Substitutions in a nanobody against a Flavobacteriaceae leucine-rich repeat protein

The target is a disease resistance R13L4/SHOC-2-like LRR domain-containing protein from Flavobacteriaceae, possibly a single domain of it. The site spans strands and loops bearing aromatic, polar and acidic side chains.

Target sequence: MRLLTFITALSITATATFAQVSQEEKDALTDLYITTNGENWVHTWDLNEPVKTWHGITVKDNNVVEINLLFNNLNGEIPTSVGNLEHLEKLELSFNKLSGEIPTTVGNLEDLKVFAVNGNQLEGVIPSSFGQLSNLEQLHLSSNSLEGTIPVAIGNLENLEVLNLFDNNLGGTIPYALVGSESLKKLVIAENEITNTEAFAEVLLFEKDVDNPAFKNPGTFAPAKTVIATETSDDEN

Starting nanobody: QVQLVESGGGLVQAEGSLRLSCLVSGDIFDFLVAGWYRQAPGKQREFVARITGQGRIRYADSVRGRFTISKDNSKKTLYLQMGSLQPEDTAVYYCRLGFYIEYWGQGTQVTVSS

Predicted structure:
Amino acid sequence: MRLLTFITALSITATATFAQVSQEEKDALTDLYITTNGENWVHTWDLNEPVKTWHGITVKDNNVVEINLLFNNLNGEIPTSVGNLEHLEKLELSFNKLSGEIPTTVGNLEDLKVFAVNGNQLEGVIPSSFGQLSNLEQLHLSSNSLEGTIPVAIGNLENLEVLNLFDNNLGGTIPYALVGSESLKKLVIAENEITNTEAFAEVLLFEKDVDNPAFKNPGTFAPAKTVIATETSDDEN
Amino acid sequence: QVQLVESGGGLVQAEGSLRLSCLVSGDIFDFLVAGWYRQAPGKQREFVARITGQGRIRYADSVRGRFTISKDNSKKTLYLQMGSLQPEDTAVYYCRLGFYIEYWGQGTQVTVSS
Repeated sequence: MRLLTFITALSITATATFAQVSQEEKDALTDLYITTNGENWVHTWDLNEPVKTWHGITVKDNNVVEINLLFNNLNGEIPTSVGNLEHLEKLELSFNKLSGEIPTTVGNLEDLKVFAVNGNQLEGVIPSSFGQLSNLEQLHLSSNSLEGTIPVAIGNLENLEVLNLFDNNLGGTIPYALVGSESLKKLVIAENEITNTEAFAEVLLFEKDVDNPAFKNPGTFAPAKTVIATETSDDEN
Repeated sequence: QVQLVESGGGLVQAEGSLRLSCLVSGDIFDFLVAGWYRQAPGKQREFVARITGQGRIRYADSVRGRFTISKDNSKKTLYLQMGSLQPEDTAVYYCRLGFYIEYWGQGTQVTVSS
């Protein structure tokens, strides 16, 4: 008589933990789904399926390493639990309807190389916690309603190659530490109220370069040695 | 899927005016930089004007004071009001949407006769 057969059926609960993403990471992705109206996305998730099958999710060694939800009709706020995706290398949420603030918990994403939220309705400040992202190579925040200044802590990002802040409500000055950056190749600050651009002439793109139809988009990862110069006219009406 | 359709081109006398329209399909129009470019025969495509998602406007020096860019988010339409047209404004005019990822229309012909 095999009471063990019933126990081996209960031991199949161990297969639920077999070769899958942690519950903490799954909960963070589920929060993103919920807070951004996931049932109405262009490409939605079936939350009953393994995370590795979800649209835009890349899993490596049972860790979520990439989220790519470009043009997916995300409508709502980025949840603070996004910071629980400790192995995340790329977060691409550009061209959605994201609102509210960038959560300060993004600073917990120590492996993050690319953060892209271009073309949303994000507001508030750039979190100074981005300065904790020692592996960050590209920061794309263009075409939002971000305000305040560029945090001084951004100047500590030794691997930062692209800082794209085009078309926001930012003011103040570029952090001086960025002048000596050996990694910075592209600084896009046009269509803001930022000053002190003279110290960055070699890495700034001029307005003509941005508007030139032969110019490569900064977000296409094409290597570029020029950056955008600040546009100065409030009176172009 | 995003499609851009220009209209309003045609033949006009020097010093005349035209209004170009660019109708955008899709929900992304409101946030993106939108602009007009032109290409005369045998020349490279050049910038004319743009308006950002925040409403900031820039013109090429050659059209400043003669052309006016605007948009209507409710109609998903970009406009270019062209006044004081000269023969050198003769070109195919293209609308562009986006900066990070970009979309182009098929173009509309503007011909300014002397």

Every structure and binding effect described here is computed, not measured. Residues are numbered sequentially along each chain, without an antibody numbering scheme. Each design modifies the reference, meaning the best binder so far, initially the starting nanobody.

1. R50->N + T52->Y + R56->H alters CDR2. Binder R50 forms salt bridges with target E191 and D211, binder T52 hydrogen-bonds to target D167, and binder R56 pairs with target D167 and E191. Against the reference, predicted binding is judged far worse. No reliable pose emerges, but removing two positive charges from an acidic patch is a plausible cause.

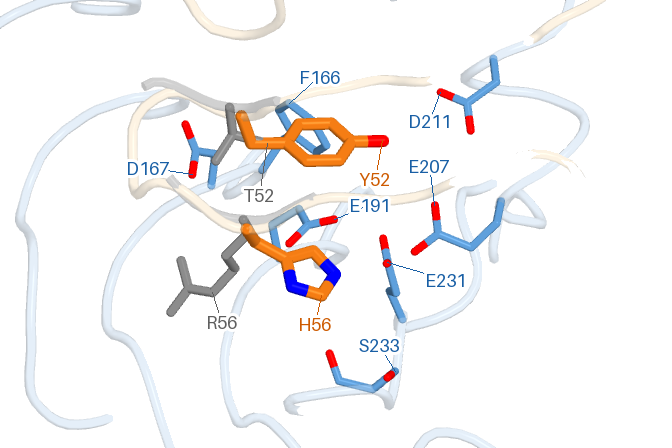
R56->H and T52->Y are laid onto the reference pose near target D167, E191 and D211, with old side chains gray, new ones orange and target residues blue. Here and below, any dashes link polar atoms that lie close in one sampled model; the text follows the consensus of the predictions, so the two can differ.

2. R50->D + G53->R + I101->L replaces the same arginine, a glycine whose backbone bonds to target D167, and a CDR3 isoleucine resting on target L70, F71 and F95. With these introduced, the nanobody becomes a weaker binder in the model. Its placement is uncertain. The aspartate may be repelled by target E191 and D211, though the three effects cannot be separated.

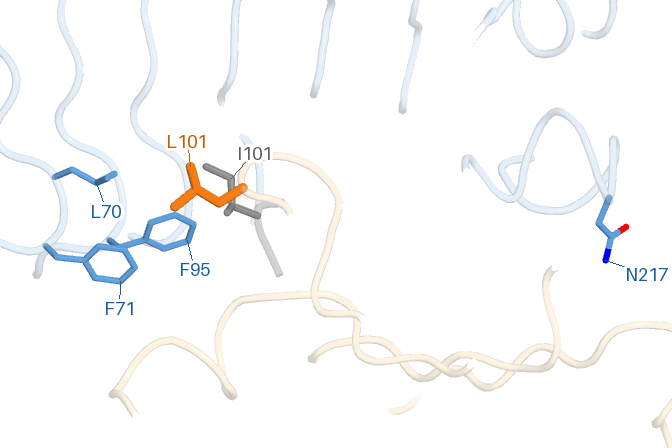
I101->L is shown with target L70, F71 and F95.

3. R50->E + T52->K + R58->M changes the binder's partners for target E191, D167 and D211, including R58, which forms a salt bridge with the last. The predicted outcome is a large loss. There is no dependable pose to inspect, but one added lysine probably cannot offset two lost arginines and a new acid.

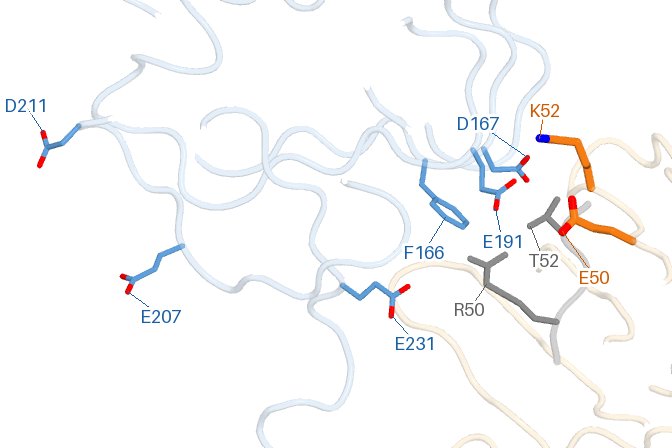
T52->K and R50->E are shown with target D167, E191 and D211.

4. R50->F + T52->Q + R58->S puts neutral residues at those same positions facing the target's acids. The model expects binding to fall sharply, and again cannot settle on a pose. No acid is added here, so repulsion need not be involved. All four designs so far remove binder R50, which suggests that it matters, although it is never changed alone.

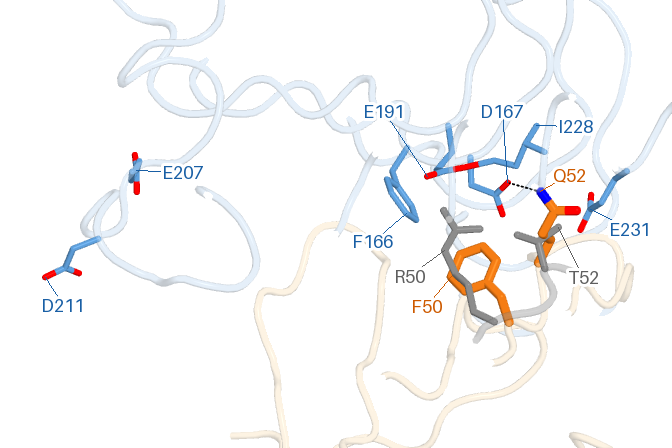
R50->F and T52->Q are shown with target F166, E191 and D211.

5. Y103->L replaces a CDR3 tyrosine lying against target F71. The substitution barely moves predicted binding, so the reference stays. The leucine finds no stable partner, while a shift in pose adds contacts between the binder's CDR2 arginines and target D211 and N169. These may compensate, or the tyrosine may contribute little.

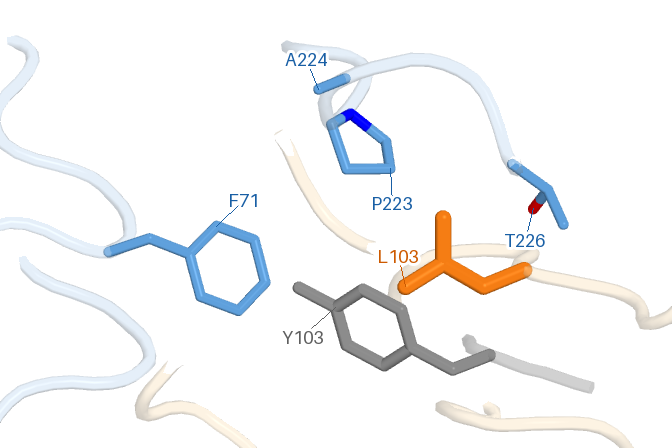
Y103->L is shown with target F71 and P223.

6. I28->V + F31->M + R58->K changes two CDR1 residues and one in CDR2. Binder I28 touches target F71, binder F31 covers target G119 and Q121, and binder R58 pairs with target D211. Compared with the reference, predicted binding is judged better, and this design becomes the new reference. In a shifted pose, the valine reaches target F71 and F95, the methionine keeps G119, and the lysine pairs with both E207 and D211. Binder D27 loses its salt bridge to target K97. Retaining the positive charge while extending hydrophobic contact may explain the gain, but no single substitution can be credited.

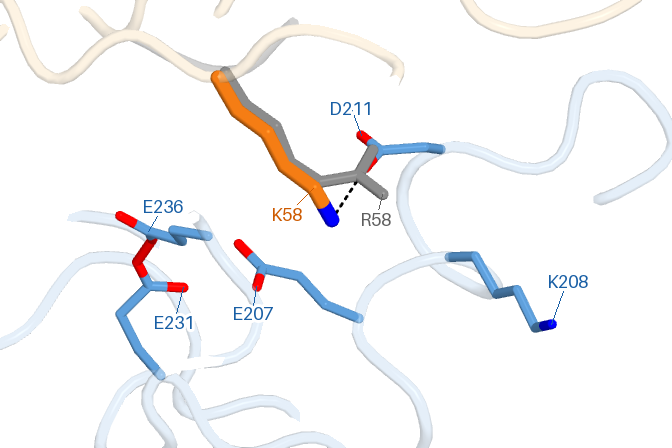
R58->K is shown with target E207 and D211.

7. G53->P + Q54->H changes the CDR2 turn. The glycine's backbone bonds to target D167, while the glutamine bonds to target N169 and the backbones of N144 and D167. Once the pair is introduced, the nanobody is predicted to bind much more tightly, and both are carried forward. Proline gives up the backbone bond but rests on target S143. Histidine keeps both backbone bonds, adds one to the side chain of target D167 and lies against S143 and N144. The pose also adjusts, bringing binder M31 onto target F71 and F95, and binder L32 onto F71. A stiffer turn presenting a polar ring probably suits these target loops, though the two substitutions are only tested together.

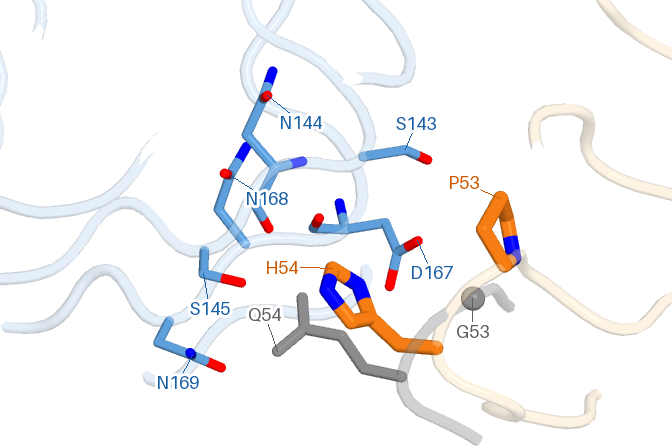
Q54->H and G53->P are shown with target S143, N144 and D167.

8. Y103->F removes the hydroxyl from a tyrosine that now only grazes target F71. The predicted outcome is an improvement, and the reference takes on this substitution. The phenylalanine settles against target F71, while binder M31 loses contact with it. A less polar ring may fit this aromatic neighbor better, offering a contact that leucine did not make in the earlier background.

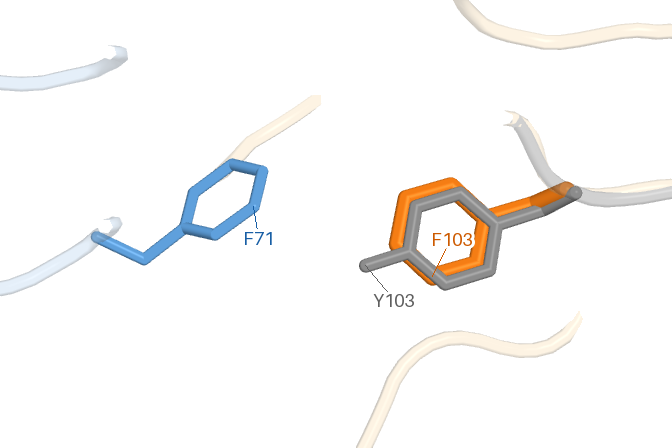
Y103->F is shown with target F71.

9. I101->T makes the CDR3 residue touching target L70, F71 and F95 smaller and more polar. The model expects binding to fall. Of those target residues, threonine keeps only F71. The pose moves, costing binder R50 its salt bridge to target D211 and binder R96 and F99 their contacts with target V210. Threonine likely covers this hydrophobic patch too poorly to hold the loop in place.

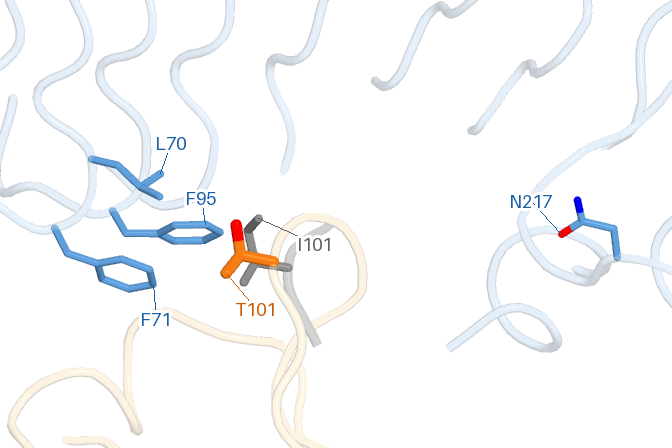
I101->T is shown with target L70, F71 and F95.

10. R56->E + R96->N replaces two arginines. Binder R56 pairs with target D167 and bonds to N169 and the backbones of N168 and E191, while binder R96 bonds to the backbone of target V210. The change impairs predicted binding. The glutamate loses those bonds and sits close to the like charge of target E191, and the asparagine bonds to target K216 instead of V210. Charge reversal is the likeliest cause, though it is not isolated.

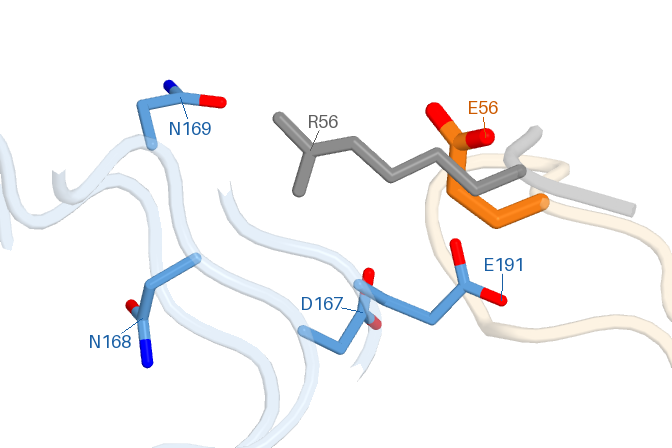
R56->E is shown with target D167, N168, N169 and E191.

11. I101->L, this time alone, swaps the isoleucine on target L70, F71 and F95 for its isomer. Against the reference, predicted binding is judged worse. Leucine touches the same residues, but the pose shifts and binder R96 loses its bond to target V210. The contacts do not clearly explain the decline. Since threonine also fares worse, the position may need isoleucine's shape as well as its hydrophobicity.

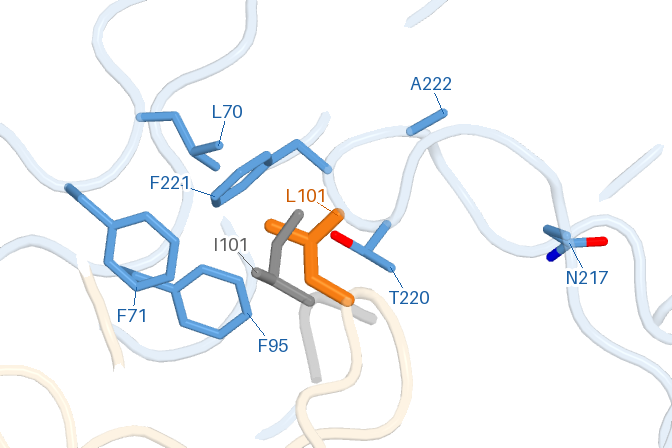
I101->L is shown with target L70, F71 and F95.

12. L32->Y + R96->P + F99->L changes CDR1 and CDR3. Binder L32 touches target F71 and F95, binder R96 bonds to target V210, and binder F99 sits among target N164, F166, V210 and F215. With these introduced, the nanobody becomes a much weaker binder in the model. No trustworthy pose is available. Proline could distort the base of CDR3, or tyrosine could crowd the target's rings.

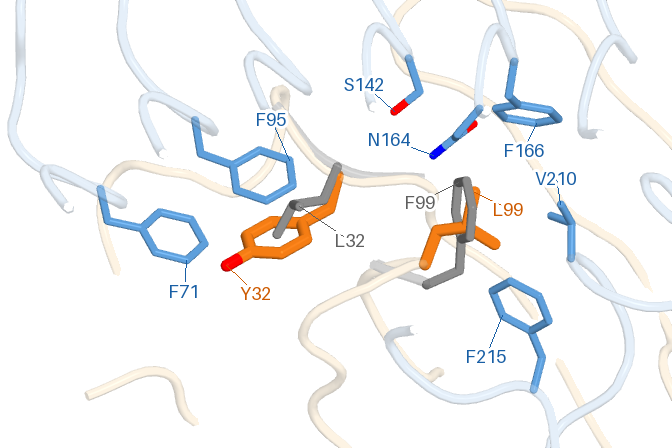
F99->L and L32->Y are laid onto the reference pose near target F71, F95, F166 and F215.

13. L32->F + Y100->L replaces the leucine on target F71 and F95 and a CDR3 tyrosine that hydrogen-bonds to target E92 and lies against F95, N118 and H140. The predicted outcome is a large loss. The new phenylalanine keeps both aromatic partners, but the new leucine retains only target H140, and binder K58 loses its salt bridge to target D211 as the pose moves. Losing the tyrosine's ring and hydroxyl is the more likely cause.

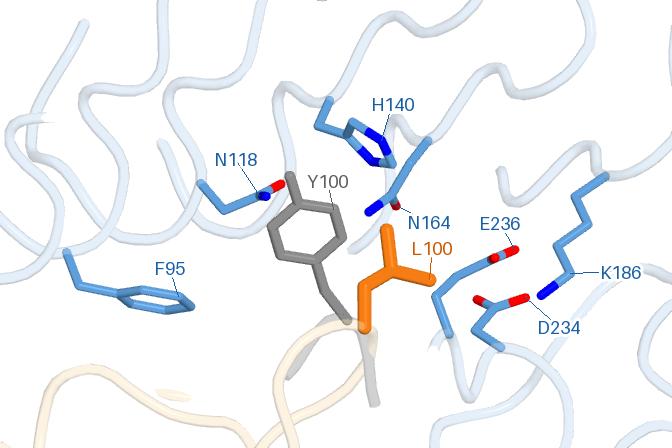
Y100->L is shown with target F95, N118 and H140.

14. F99->M replaces the ring among target N164, F166, V210 and F215 with a flexible chain. The model expects binding to hold, and the reference is unchanged. Methionine keeps only target F166, and binder R96 again loses its bond to target V210. The contacts do not account for this tolerance, but they suggest that neither the ring nor that bond is essential.

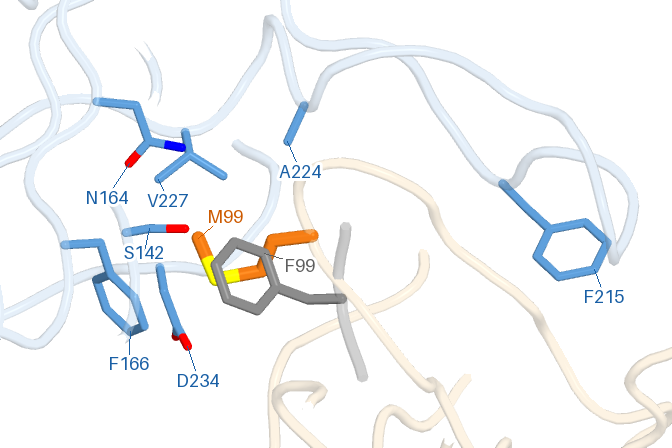
F99->M is shown with target N164, F166 and F215.

15. P53->I + Y100->Q + E102->D replaces the proline on target S143, the tyrosine bonded to target E92, and a glutamate that just brushes target P213 and F215. The combination greatly impairs predicted binding. Isoleucine keeps target S143 and restores a backbone bond to D167, while aspartate stays peripheral. Glutamine touches target F95 and bonds to S142, but loses E92, N118 and H140. Binder H54 also loses its packing against target S143 and N144. Both the missing tyrosine and a looser CDR2 turn may contribute.

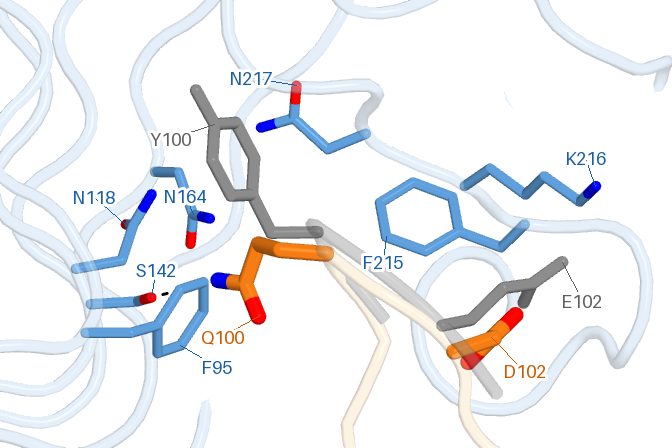
Y100->Q and E102->D are shown with target F95, S142 and F215.

The best overall is design 8, which carries I28->V + F31->M + G53->P + Q54->H + R58->K + Y103->F. It has a confidently modelled interface and is predicted to bind far better than the starting nanobody.

Final nanobody: QVQLVESGGGLVQAEGSLRLSCLVSGDVFDMLVAGWYRQAPGKQREFVARITPHGRIKYADSVRGRFTISKDNSKKTLYLQMGSLQPEDTAVYYCRLGFYIEFWGQGTQVTVSS

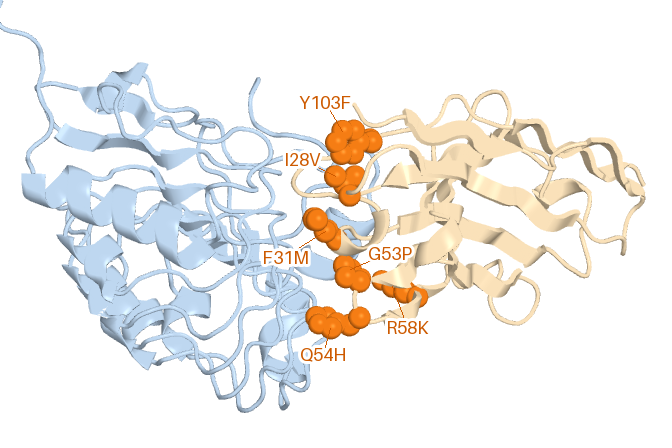
The final complex is shown with the target pale blue, the binder pale orange and the substituted side chains as orange spheres.

The predictions favor positive charge at binder positions 50, 56 and 58, facing target D167, E191 and D211, with threonine at 52 bonding to D167. Proline at 53 and histidine at 54 together suit the target loops around S143 and D167. The target's L70, F71 and F95 patch favors hydrophobic partners, especially isoleucine at binder position 101 and phenylalanine at 103, supported by V28, M31 and L32. Tyrosine appears to suit binder position 100, reaching target E92, although it is only replaced alongside other residues. Position 99 accepts phenylalanine or methionine against target F166. Binder framework residues Y37, R45, F47 and W104 meet target D211 and P213 but remain untested. The predictions argue against stripping or reversing the CDR2 charges, giving up Y100, or replacing I101 with threonine or even leucine.